The starting design is an antibody Fv that sits against a largely helical surface of DndE, a bacterial DNA sulfur modification protein. Every structure and binding outcome described here comes from computation, and none has been measured in a lab.

Target: MIVKQIRLSQKAKERLSRLKSRTGINNWNVLCRWALCYSLKQGTIPANIEFGEESNLEMSWYTFTGENSEIYDSLMIAWCKKMGLETDSKTLAKYFRLNLERGISYLAGTKFITNIDDLLQLVMEG

Starting design: VH: QVQLVQSGAEVKKPGASVKVSCKASGYTDTNAPVHWVRQAPGQGLEWMGYIIHLLRFTKYAQNFQDRVTMTRDTSISTAYMELSRLRSDDTAVYYCARINVDYKGSSAMAYWGQGTTVTVSS VL: DIVMSQSPSSLSASVGDRVTITCKSSQSVIWPSTGKNGLAWYQQKPGKSPKLLIYWASNRASGVPDRFSGSGSGTDFTLTISSLQPEDFATYYCQQTVTNFTFGQGTKLEIK

Modelled complex:
């Protein structure tokens, strides 16, 4: 378990609302899973930014992962190792949120994403 | 090396449900979708939908939206397709299919199961 | 949905012939992110699963003989078999891989 609770910035919530409208995907956890996976595939370390104002959008780790909790743990550990980062609990939690916020920003800012098929294309790009 | 092995043939009555399994070997569980495609006797290929294991995400073709459920069991590398409220025109061969990651992001279906014949008696 | 239309529905040809099968989509199948055509061709023999021949409209899948070639862009695509062999007797399908993965209706190739 990387974190007990997943909290998103006000900017991230606003971006997710636009993505919901554009894609027809109603559940925050679905969009967040797509966003994380997309950010991790970029092959770059997200900038160490401040997120600004926190939103009221919050979910438990198990709402985010479902039965895949251990897979997401391993994914984050493997990603941090690949990027030359430490794998202690503080680093994992930090880069989980940095990747999640970056993924939301990327998907919301990408002008050709208007439906789920555009998301699939981005995830399938190797 | 990559193999998709499907469950055996089924005979069903109208109104019943069928659940077809697709077990993968030699293929790493990834974000890649597992597609389901069917083919009625003497007819062409019809895409039914996909499931992405890691994302817990499904997409169904409109014609099947209210009758199909796609699930998975990652502990045994198996995907499932369940079709409910069967009718005689659901008689078909049902395939699972997956991409080859070496084809540089192509969504073309490179690996196919052997097919599962489902017969719905009238 | 994007409708995929193949022509002809069937044809007969002799070993050694050059065979051309066409596929037309109701909308462009170009992926916005890459500019590539999300189009595939499959071969299916009776009682067998489909076999991938071509991805990205023109790239041969591994193990596919070079007598098979794909061409076209946007909405108009062609599969060509440059010198027909006895083992090429099959049904051929095009498929768009952009949205909802629709197939053409198929082209049955019979060898005289």
């Amino acid at each position: 378990m990387i974190v007990k609770q997943i909290r998103l910035s006000q900017k991230a919530k606003e971006r997710l609302s636009r993505l919901k409208s554009r894609t027809g995907i109603n559940n925050w956890n679905v969009l967040c899973r797509w966003a994380l996976c997309y950010s991790l595939k970029q092959g770059t370390i997200p900038a160490n930014i401040e997120f600004g104002e926190e939103s009221n959008l919050e979910m438990s780790w198990y709402t985010f992962t479902g039965e895949n909790s251990e897979i997401y743990d391993s994914l984050m550990i493997a990603w941090c190792k690949k990027m030359g980062l430490e794998t202690d609990s503080k680093t994992l939690a930090k880069y989980f949120r940095l990747n999640l916020e970056r993924g939301i920003s990327y998907l919301a800012g990408t002008k050709f994403i208007t439906n789920i098929d555009d998301l699939l294309q981005l995830v399938m790009e190797g | 090396q990559v193999q998709l092995v499907q469950s055996g043939a089924e005979v069903k009555k109208p109104g019943a449900s069928v659940k077809v399994s697709c077990k993968a070997s030699g293929y790493t569980d990834t974000n890649a979708p597992v597609h389901w495609v069917r083919q009625a006797p003497g007819q062409g290929l019809e895409w039914m939908g996909y499931i992405i294991h890691l994302l817990r995400f499904t997409k169904y073709a409109q014609n099947f939206q209210d009758r199909v459920t796609m699930t998975r069991d990652t502990s045994i590398s198996t995907a499932y397709m369940e079709l409910s409220r069967l009718r005689s025109d659901d008689t078909a061969v049902y395939y699972c299919a997956r991409i080859n990651v070496d084809y540089k992001g192509s969504s073309a279906m490179a690996y196919w199961g052997q097919g599962t014949t489902v017969t719905v008696s009238s | 949905d994007i409708v995929m239309s193949q022509s002809p529905s069937s044809l007969s040809a002799s070993v050694g012939d050059r065979v051309t099968i066409t596929c037309k989509s109701s909308q462009s199948v170009i992926w916005p992110s890459t500019g590539k055509n999300g189009l595939a061709w499959y071969q299916q023999k009776p009682g067998k699963s489909p076999k991938l021949l071509i991805y990205w409209a023109s790239n041969r899948a591994s193990g596919v003989p070079d007598r098979f070639s794909g061409s076209g862009s946007g909405t108009d695509f062609t599969l060509t078999i440059s010198s027909l062999q006895p083992e090429d007797f099959a049904t051929y399908y095009c498929q768009q891989t952009v949205t909802n993965f629709t197939f053409g209706q198929g082209t049955k190739l019979e060898i005289k």

Antibody residues are marked HC (heavy chain) or LC (light chain), and unmarked residues belong to the target. Numbering runs sequentially along each chain rather than following an antibody scheme.

CDR-H2 supplies much of the interface. HC Ile52, HC Leu55 and HC Phe57 gather around Trp34, while the loop's backbone hydrogen bonds to Arg33, Asn68 and Tyr72. HC Pro33, HC Tyr50 and HC Ile99 cover a helical patch formed by Leu120 and Met124. Asp117 takes a salt bridge from HC Lys59 and a hydrogen bond from LC Thr99, and CDR-L1 reaches Phe112, Gln121 and Glu125. Each variant is compared with the parent sequence, meaning the best design so far.

The first variant carries HC Ile99Glu in CDR-H3, where the isoleucine rests against Met124. It is a poorer predicted binder, and the parent sequence stands. The glutamate cannot be placed reliably, but a charged group is plausibly a bad substitute for hydrocarbon beside a methionine.

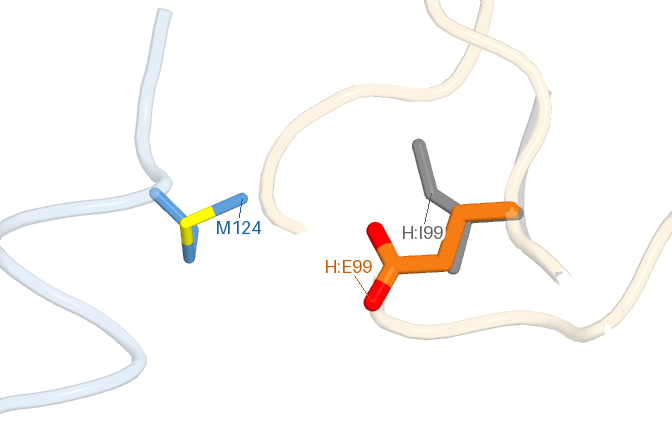
HC Ile99Glu beside Met124, with the old side chain in gray, the new one in orange and the target in blue. Dashes in these pictures mark polar contacts in a single prediction; a bond that most other predictions lack is treated as absent in the text.

LC Asn100Tyr changes a CDR-L3 residue that only grazes Asp117. The result is a predicted loss, so the asparagine stays. The tyrosine's modelled position is uncertain, which leaves no contacts to explain the outcome.

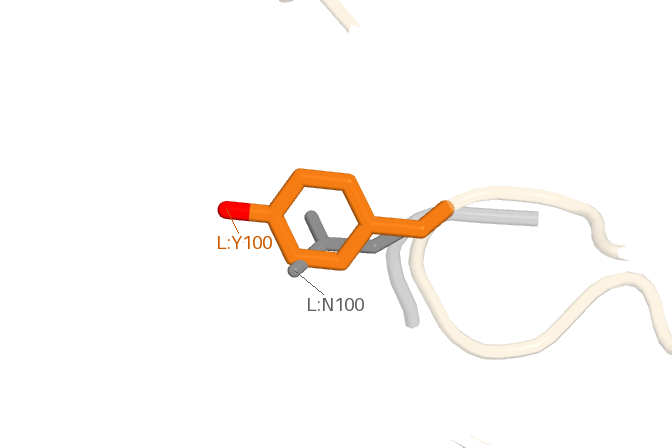
LC Asn100Tyr, with no target residue near enough to be drawn.

In CDR-H1, HC Asn31Leu replaces an asparagine in faint contact with Cys37. This brings a large predicted gain, and the edit joins the parent sequence. The leucine settles against Cys37, Val123 and Met124, although HC Ile99 loses its own contact with Met124. A nonpolar side chain probably covers this hydrophobic patch better than an amide, which needs water or polar partners.

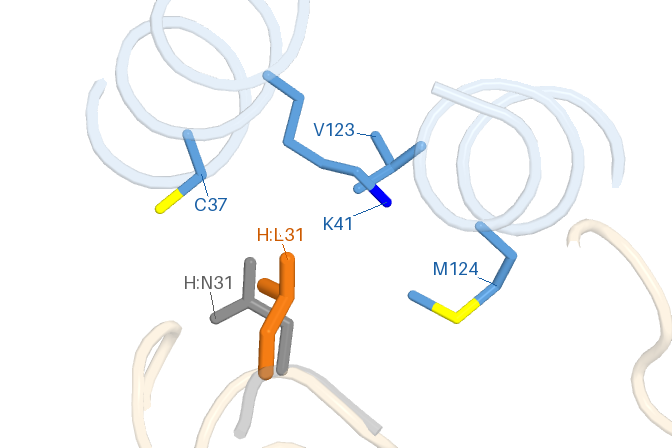
HC Asn31Leu with Cys37, Lys41, Val123 and Met124.

HC Leu55Val shortens a CDR-H2 residue that lies against Arg33, Trp34 and Cys37 and hydrogen bonds to Arg33 through its backbone. The variant is a much poorer predicted binder and is set aside. Valine preserves the other contacts but no longer reaches Cys37, suggesting that leucine's length and shape matter here.

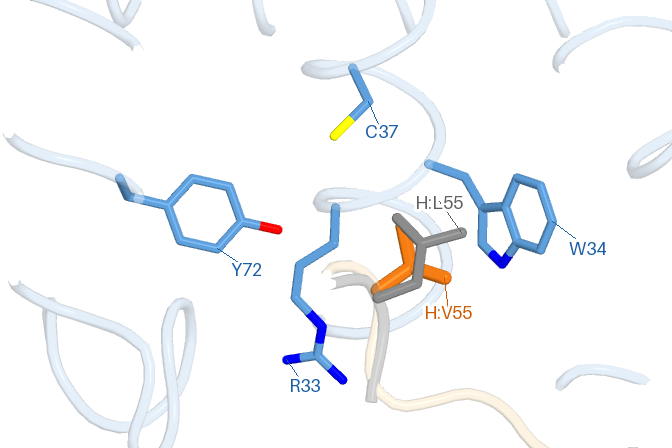
HC Leu55Val among Arg33, Trp34, Cys37 and Tyr72.

Next door, HC Leu54Tyr alters a residue that touches Cys37 and Tyr72, with a backbone hydrogen bond to the latter. A large predicted loss follows, and leucine remains. No dependable pose emerges for the tyrosine, so a poor fit of its rigid ring and hydroxyl is only a guess.

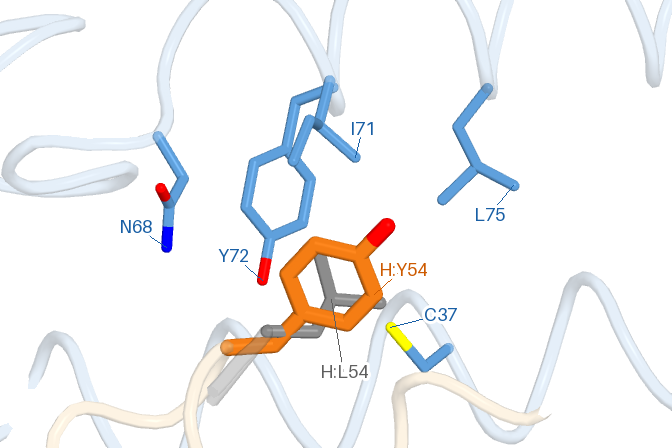
HC Leu54Tyr with Cys37, Asn68, Ile71, Tyr72 and Leu75.

HC Leu55Trp puts a larger side chain in place of the leucine that meets Arg33, Trp34 and Cys37. Predicted binding is much poorer, and the edit is dropped. The tryptophan's placement is unresolved. Taken with the valine result, this suggests a site fitted to leucine, with little tolerance for either less or more bulk.

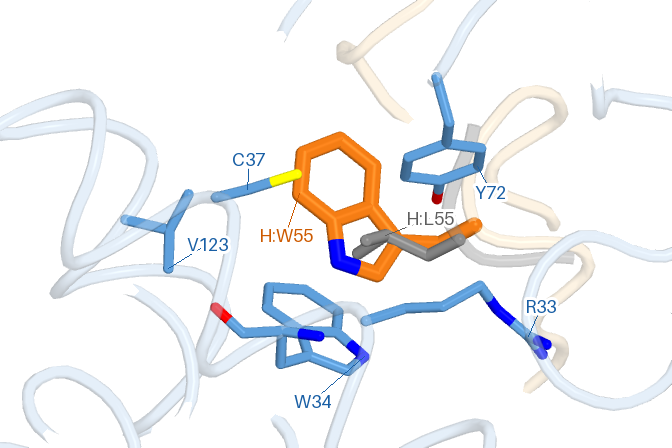
HC Leu55Trp with Arg33, Trp34, Cys37, Tyr72 and Val123.

Also in CDR-H2, HC Arg56Gln replaces an arginine that contacts Gly66 and Arg33, close to the latter's positive charge. This variant is a better predicted binder and becomes the parent sequence. Glutamine still leans on Arg33 and now hydrogen bonds to the backbone of Thr65 and Glu67. Relief of charge repulsion and the new bonds may both contribute.

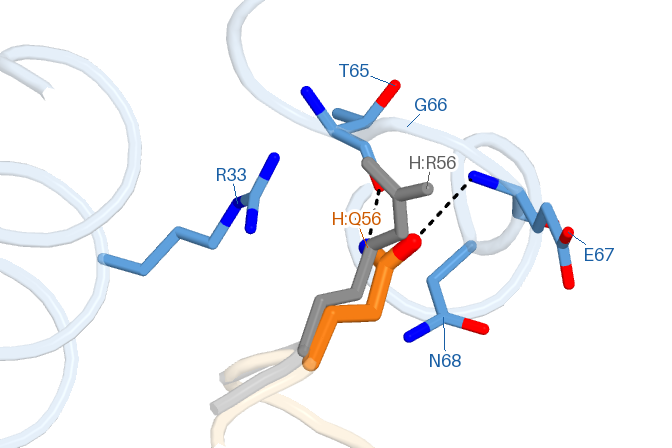
HC Arg56Gln with Arg33 and the target loop from Thr65 to Asn68.

HC Gln56Tyr then exchanges that glutamine, with its Arg33 contact and its bonds to Thr65 and Glu67, for an aromatic residue. The predicted loss is large, so glutamine is retained. Tyrosine lies along Gly66 and Glu67 and still bonds to the Glu67 backbone, but gives up Arg33 and Thr65. Being neutral is apparently not enough, and the amide's geometry seems to count.

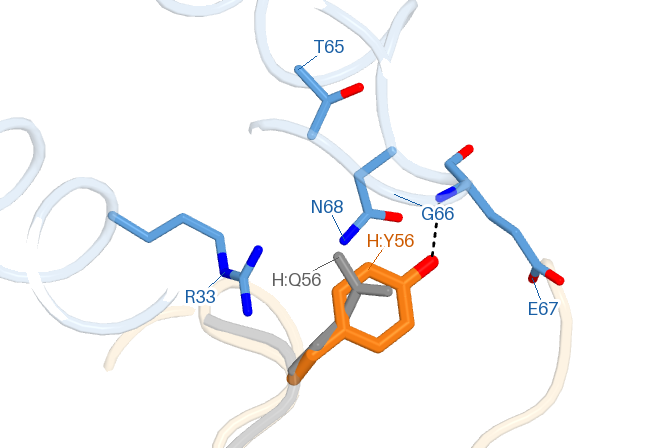
HC Gln56Tyr beside Arg33, Thr65, Gly66, Glu67 and Asn68.

Over in CDR-L1, LC Ser33Tyr enlarges a serine that touches Phe112. Predicted binding is essentially unchanged, and the parent sequence keeps its serine. Tyrosine contacts both Phe112 and Leu122, and LC Phe101 picks up Leu120. However, HC Gln56 loses its bond to Glu67 and LC Trp31 loses a contact with Asp117, so the changes may cancel.

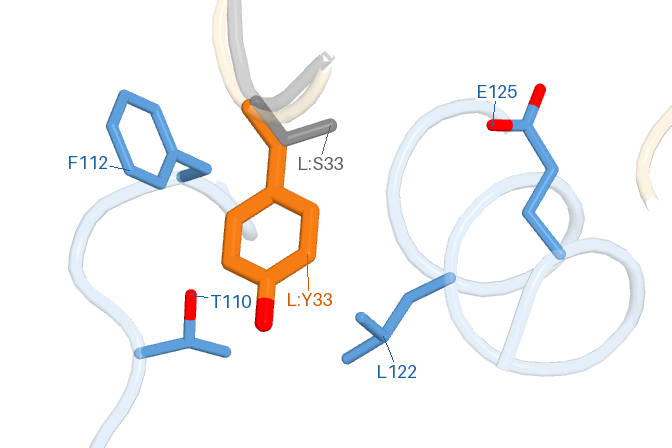
LC Ser33Tyr with Thr110, Phe112, Leu122 and Glu125.

LC Pro32Ser edits the neighboring proline, which also rests on Phe112. The variant comes out about level with the parent sequence and is not carried forward. Serine makes no lasting contact with the target, which implies that the proline's contact contributes little.

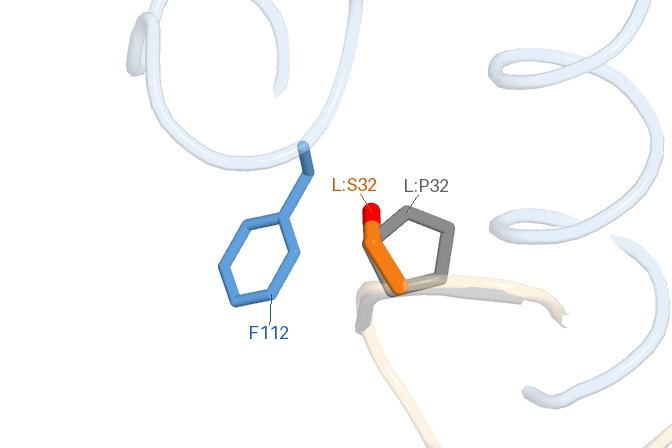
LC Pro32Ser next to Phe112.

HC Pro33Thr changes a CDR-H1 proline that, in the current parent sequence, just brushes Met124. It produces a large predicted loss and is discarded. Threonine touches Met124 just as lightly. Elsewhere LC Phe101 gains Leu120, but HC Leu31 loses Val123 and HC Leu55 loses Cys37. The proline's constrained backbone may help hold those leucines in position.

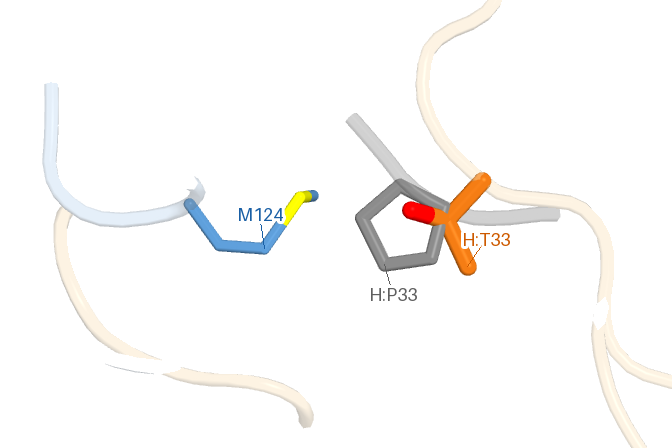
HC Pro33Thr next to Met124.

HC Phe57Tyr adds a hydroxyl to the CDR-H2 ring that sits among Ile25, Trp34 and Ile116. This is a much poorer predicted binder, so phenylalanine stays. Tyrosine touches the same residues, and the contacts alone do not explain the loss. One possibility is the cost of burying a hydroxyl in mostly nonpolar surroundings.

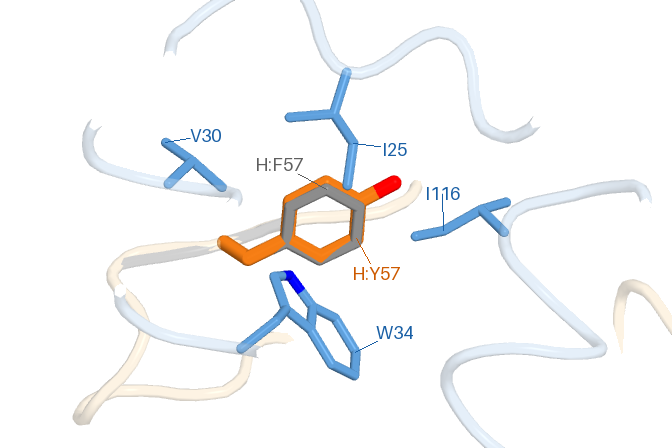
HC Phe57Tyr among Ile25, Val30, Trp34 and Ile116.

With HC Pro33Trp, a broad aromatic side chain replaces the proline at the edge of Met124. The outcome is a large predicted loss, leaving the parent sequence as it is. Tryptophan presses against Leu120 and Met124, HC His53 gains Glu67, and LC Thr34 gains Glu125. Meanwhile HC Leu31 loses Cys37, Val123 and Lys41, all of which it touches in the parent sequence. As with threonine, disturbing that leucine seems to outweigh the added contacts.

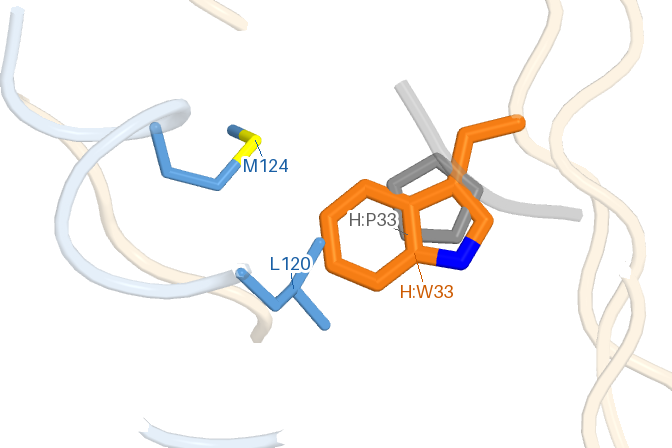
HC Pro33Trp with Leu120 and Met124.

HC Phe57Asp swaps the ring that contacts Ile25, Trp34 and Ile116 for a short acidic side chain. The variant is a far poorer predicted binder and is not kept. Aspartate forms a salt bridge with Arg33, hydrogen bonds to Trp34 and still touches Ile116, but leaves Ile25. Other contacts shift too: HC Tyr50 gains a bond to Asp117, for example, while HC Leu31 loses Lys41 and Val123, and HC Leu54 loses Cys37. The new polar bonds probably cannot repay the lost hydrophobic packing.

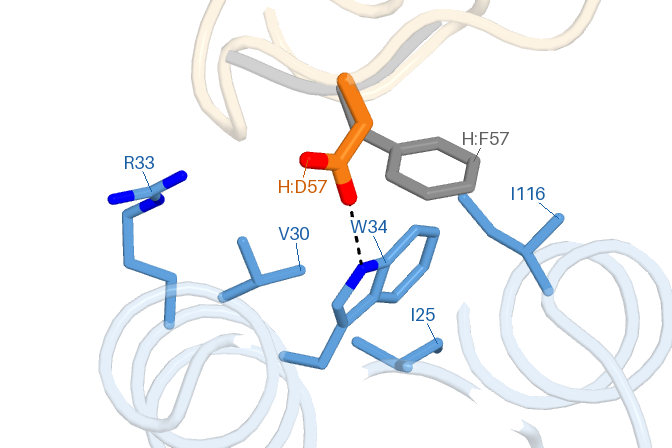
HC Phe57Asp with Ile25, Val30, Arg33, Trp34 and Ile116.

In CDR-H3, HC Ser107Leu replaces a serine that scarcely reaches Gln121. It gives a predicted gain and enters the parent sequence. Leucine lies across Leu120, Gln121 and Met124, likely burying nonpolar helix surface that serine is too small to cover.

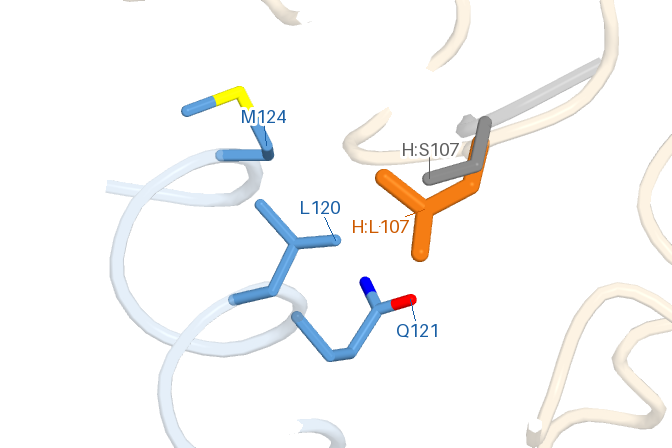
HC Ser107Leu with Leu120, Gln121 and Met124.

HC Leu54Trp changes the CDR-H2 leucine that contacts Cys37 and Tyr72 and bonds to Tyr72 through its backbone. The variant is a poorer predicted binder, and leucine stays. Tryptophan keeps those interactions and adds Ile71, Leu75 and a backbone hydrogen bond to Asn68. Around it, HC Pro33 trades Met124 for Leu120, HC Tyr50 bonds to Asp117 and HC Gln56 meets Gly66, but HC Leu55 loses Cys37 and HC Phe57 loses Ile25. The ring appears to find room at the expense of its neighbors' fit.

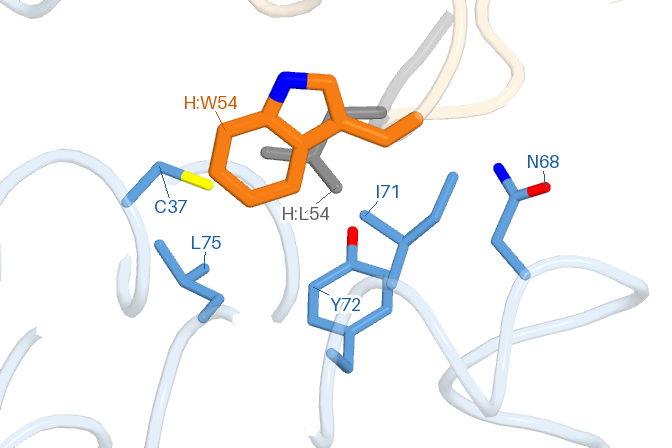
HC Leu54Trp with Cys37, Asn68, Ile71, Tyr72 and Leu75.

The best design of the series combines HC Asn31Leu, HC Arg56Gln and HC Ser107Leu. It is a much better predicted binder than the starting design, and its interface is modelled with confidence.

Final design: VH: QVQLVQSGAEVKKPGASVKVSCKASGYTDTLAPVHWVRQAPGQGLEWMGYIIHLLQFTKYAQNFQDRVTMTRDTSISTAYMELSRLRSDDTAVYYCARINVDYKGSLAMAYWGQGTTVTVSS VL: DIVMSQSPSSLSASVGDRVTITCKSSQSVIWPSTGKNGLAWYQQKPGKSPKLLIYWASNRASGVPDRFSGSGSGTDFTLTISSLQPEDFATYYCQQTVTNFTFGQGTKLEIK

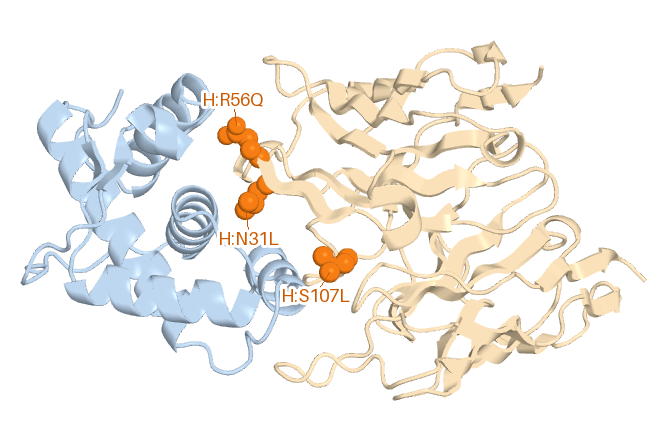
The whole final complex, with the target in pale blue, the antibody in pale orange and the side chains that differ from the start as orange spheres.

Against DndE, the predictions favor well-fitted nonpolar side chains on the helical surface. Leucine suits HC 31, over Cys37, Val123 and Met124, and HC 107, over Leu120, Gln121 and Met124. Both positions start with small polar residues that hardly engage the target. In CDR-H2, the preferred residues are leucine at HC 54 and HC 55, near Cys37, and phenylalanine at HC 57, against Ile25, Trp34 and Ile116. Proline is favored at HC 33, probably for the loop shape it supports.

Polar groups fit where they have partners. Glutamine at HC 56 bonds to the target's loop backbone without setting a positive charge beside Arg33, while HC Lys59 and LC Thr99 engage Asp117. The edits tried at LC 32 and LC 33, near Phe112, make little predicted difference.

The predictions argue against acidic residues at HC 57 or HC 99, tyrosine at HC 56, HC 57 or LC 100, aromatic replacements for the CDR-H2 leucines, and a shorter side chain at HC 55. They favor new contacts that leave the packing around Trp34 and Cys37 intact.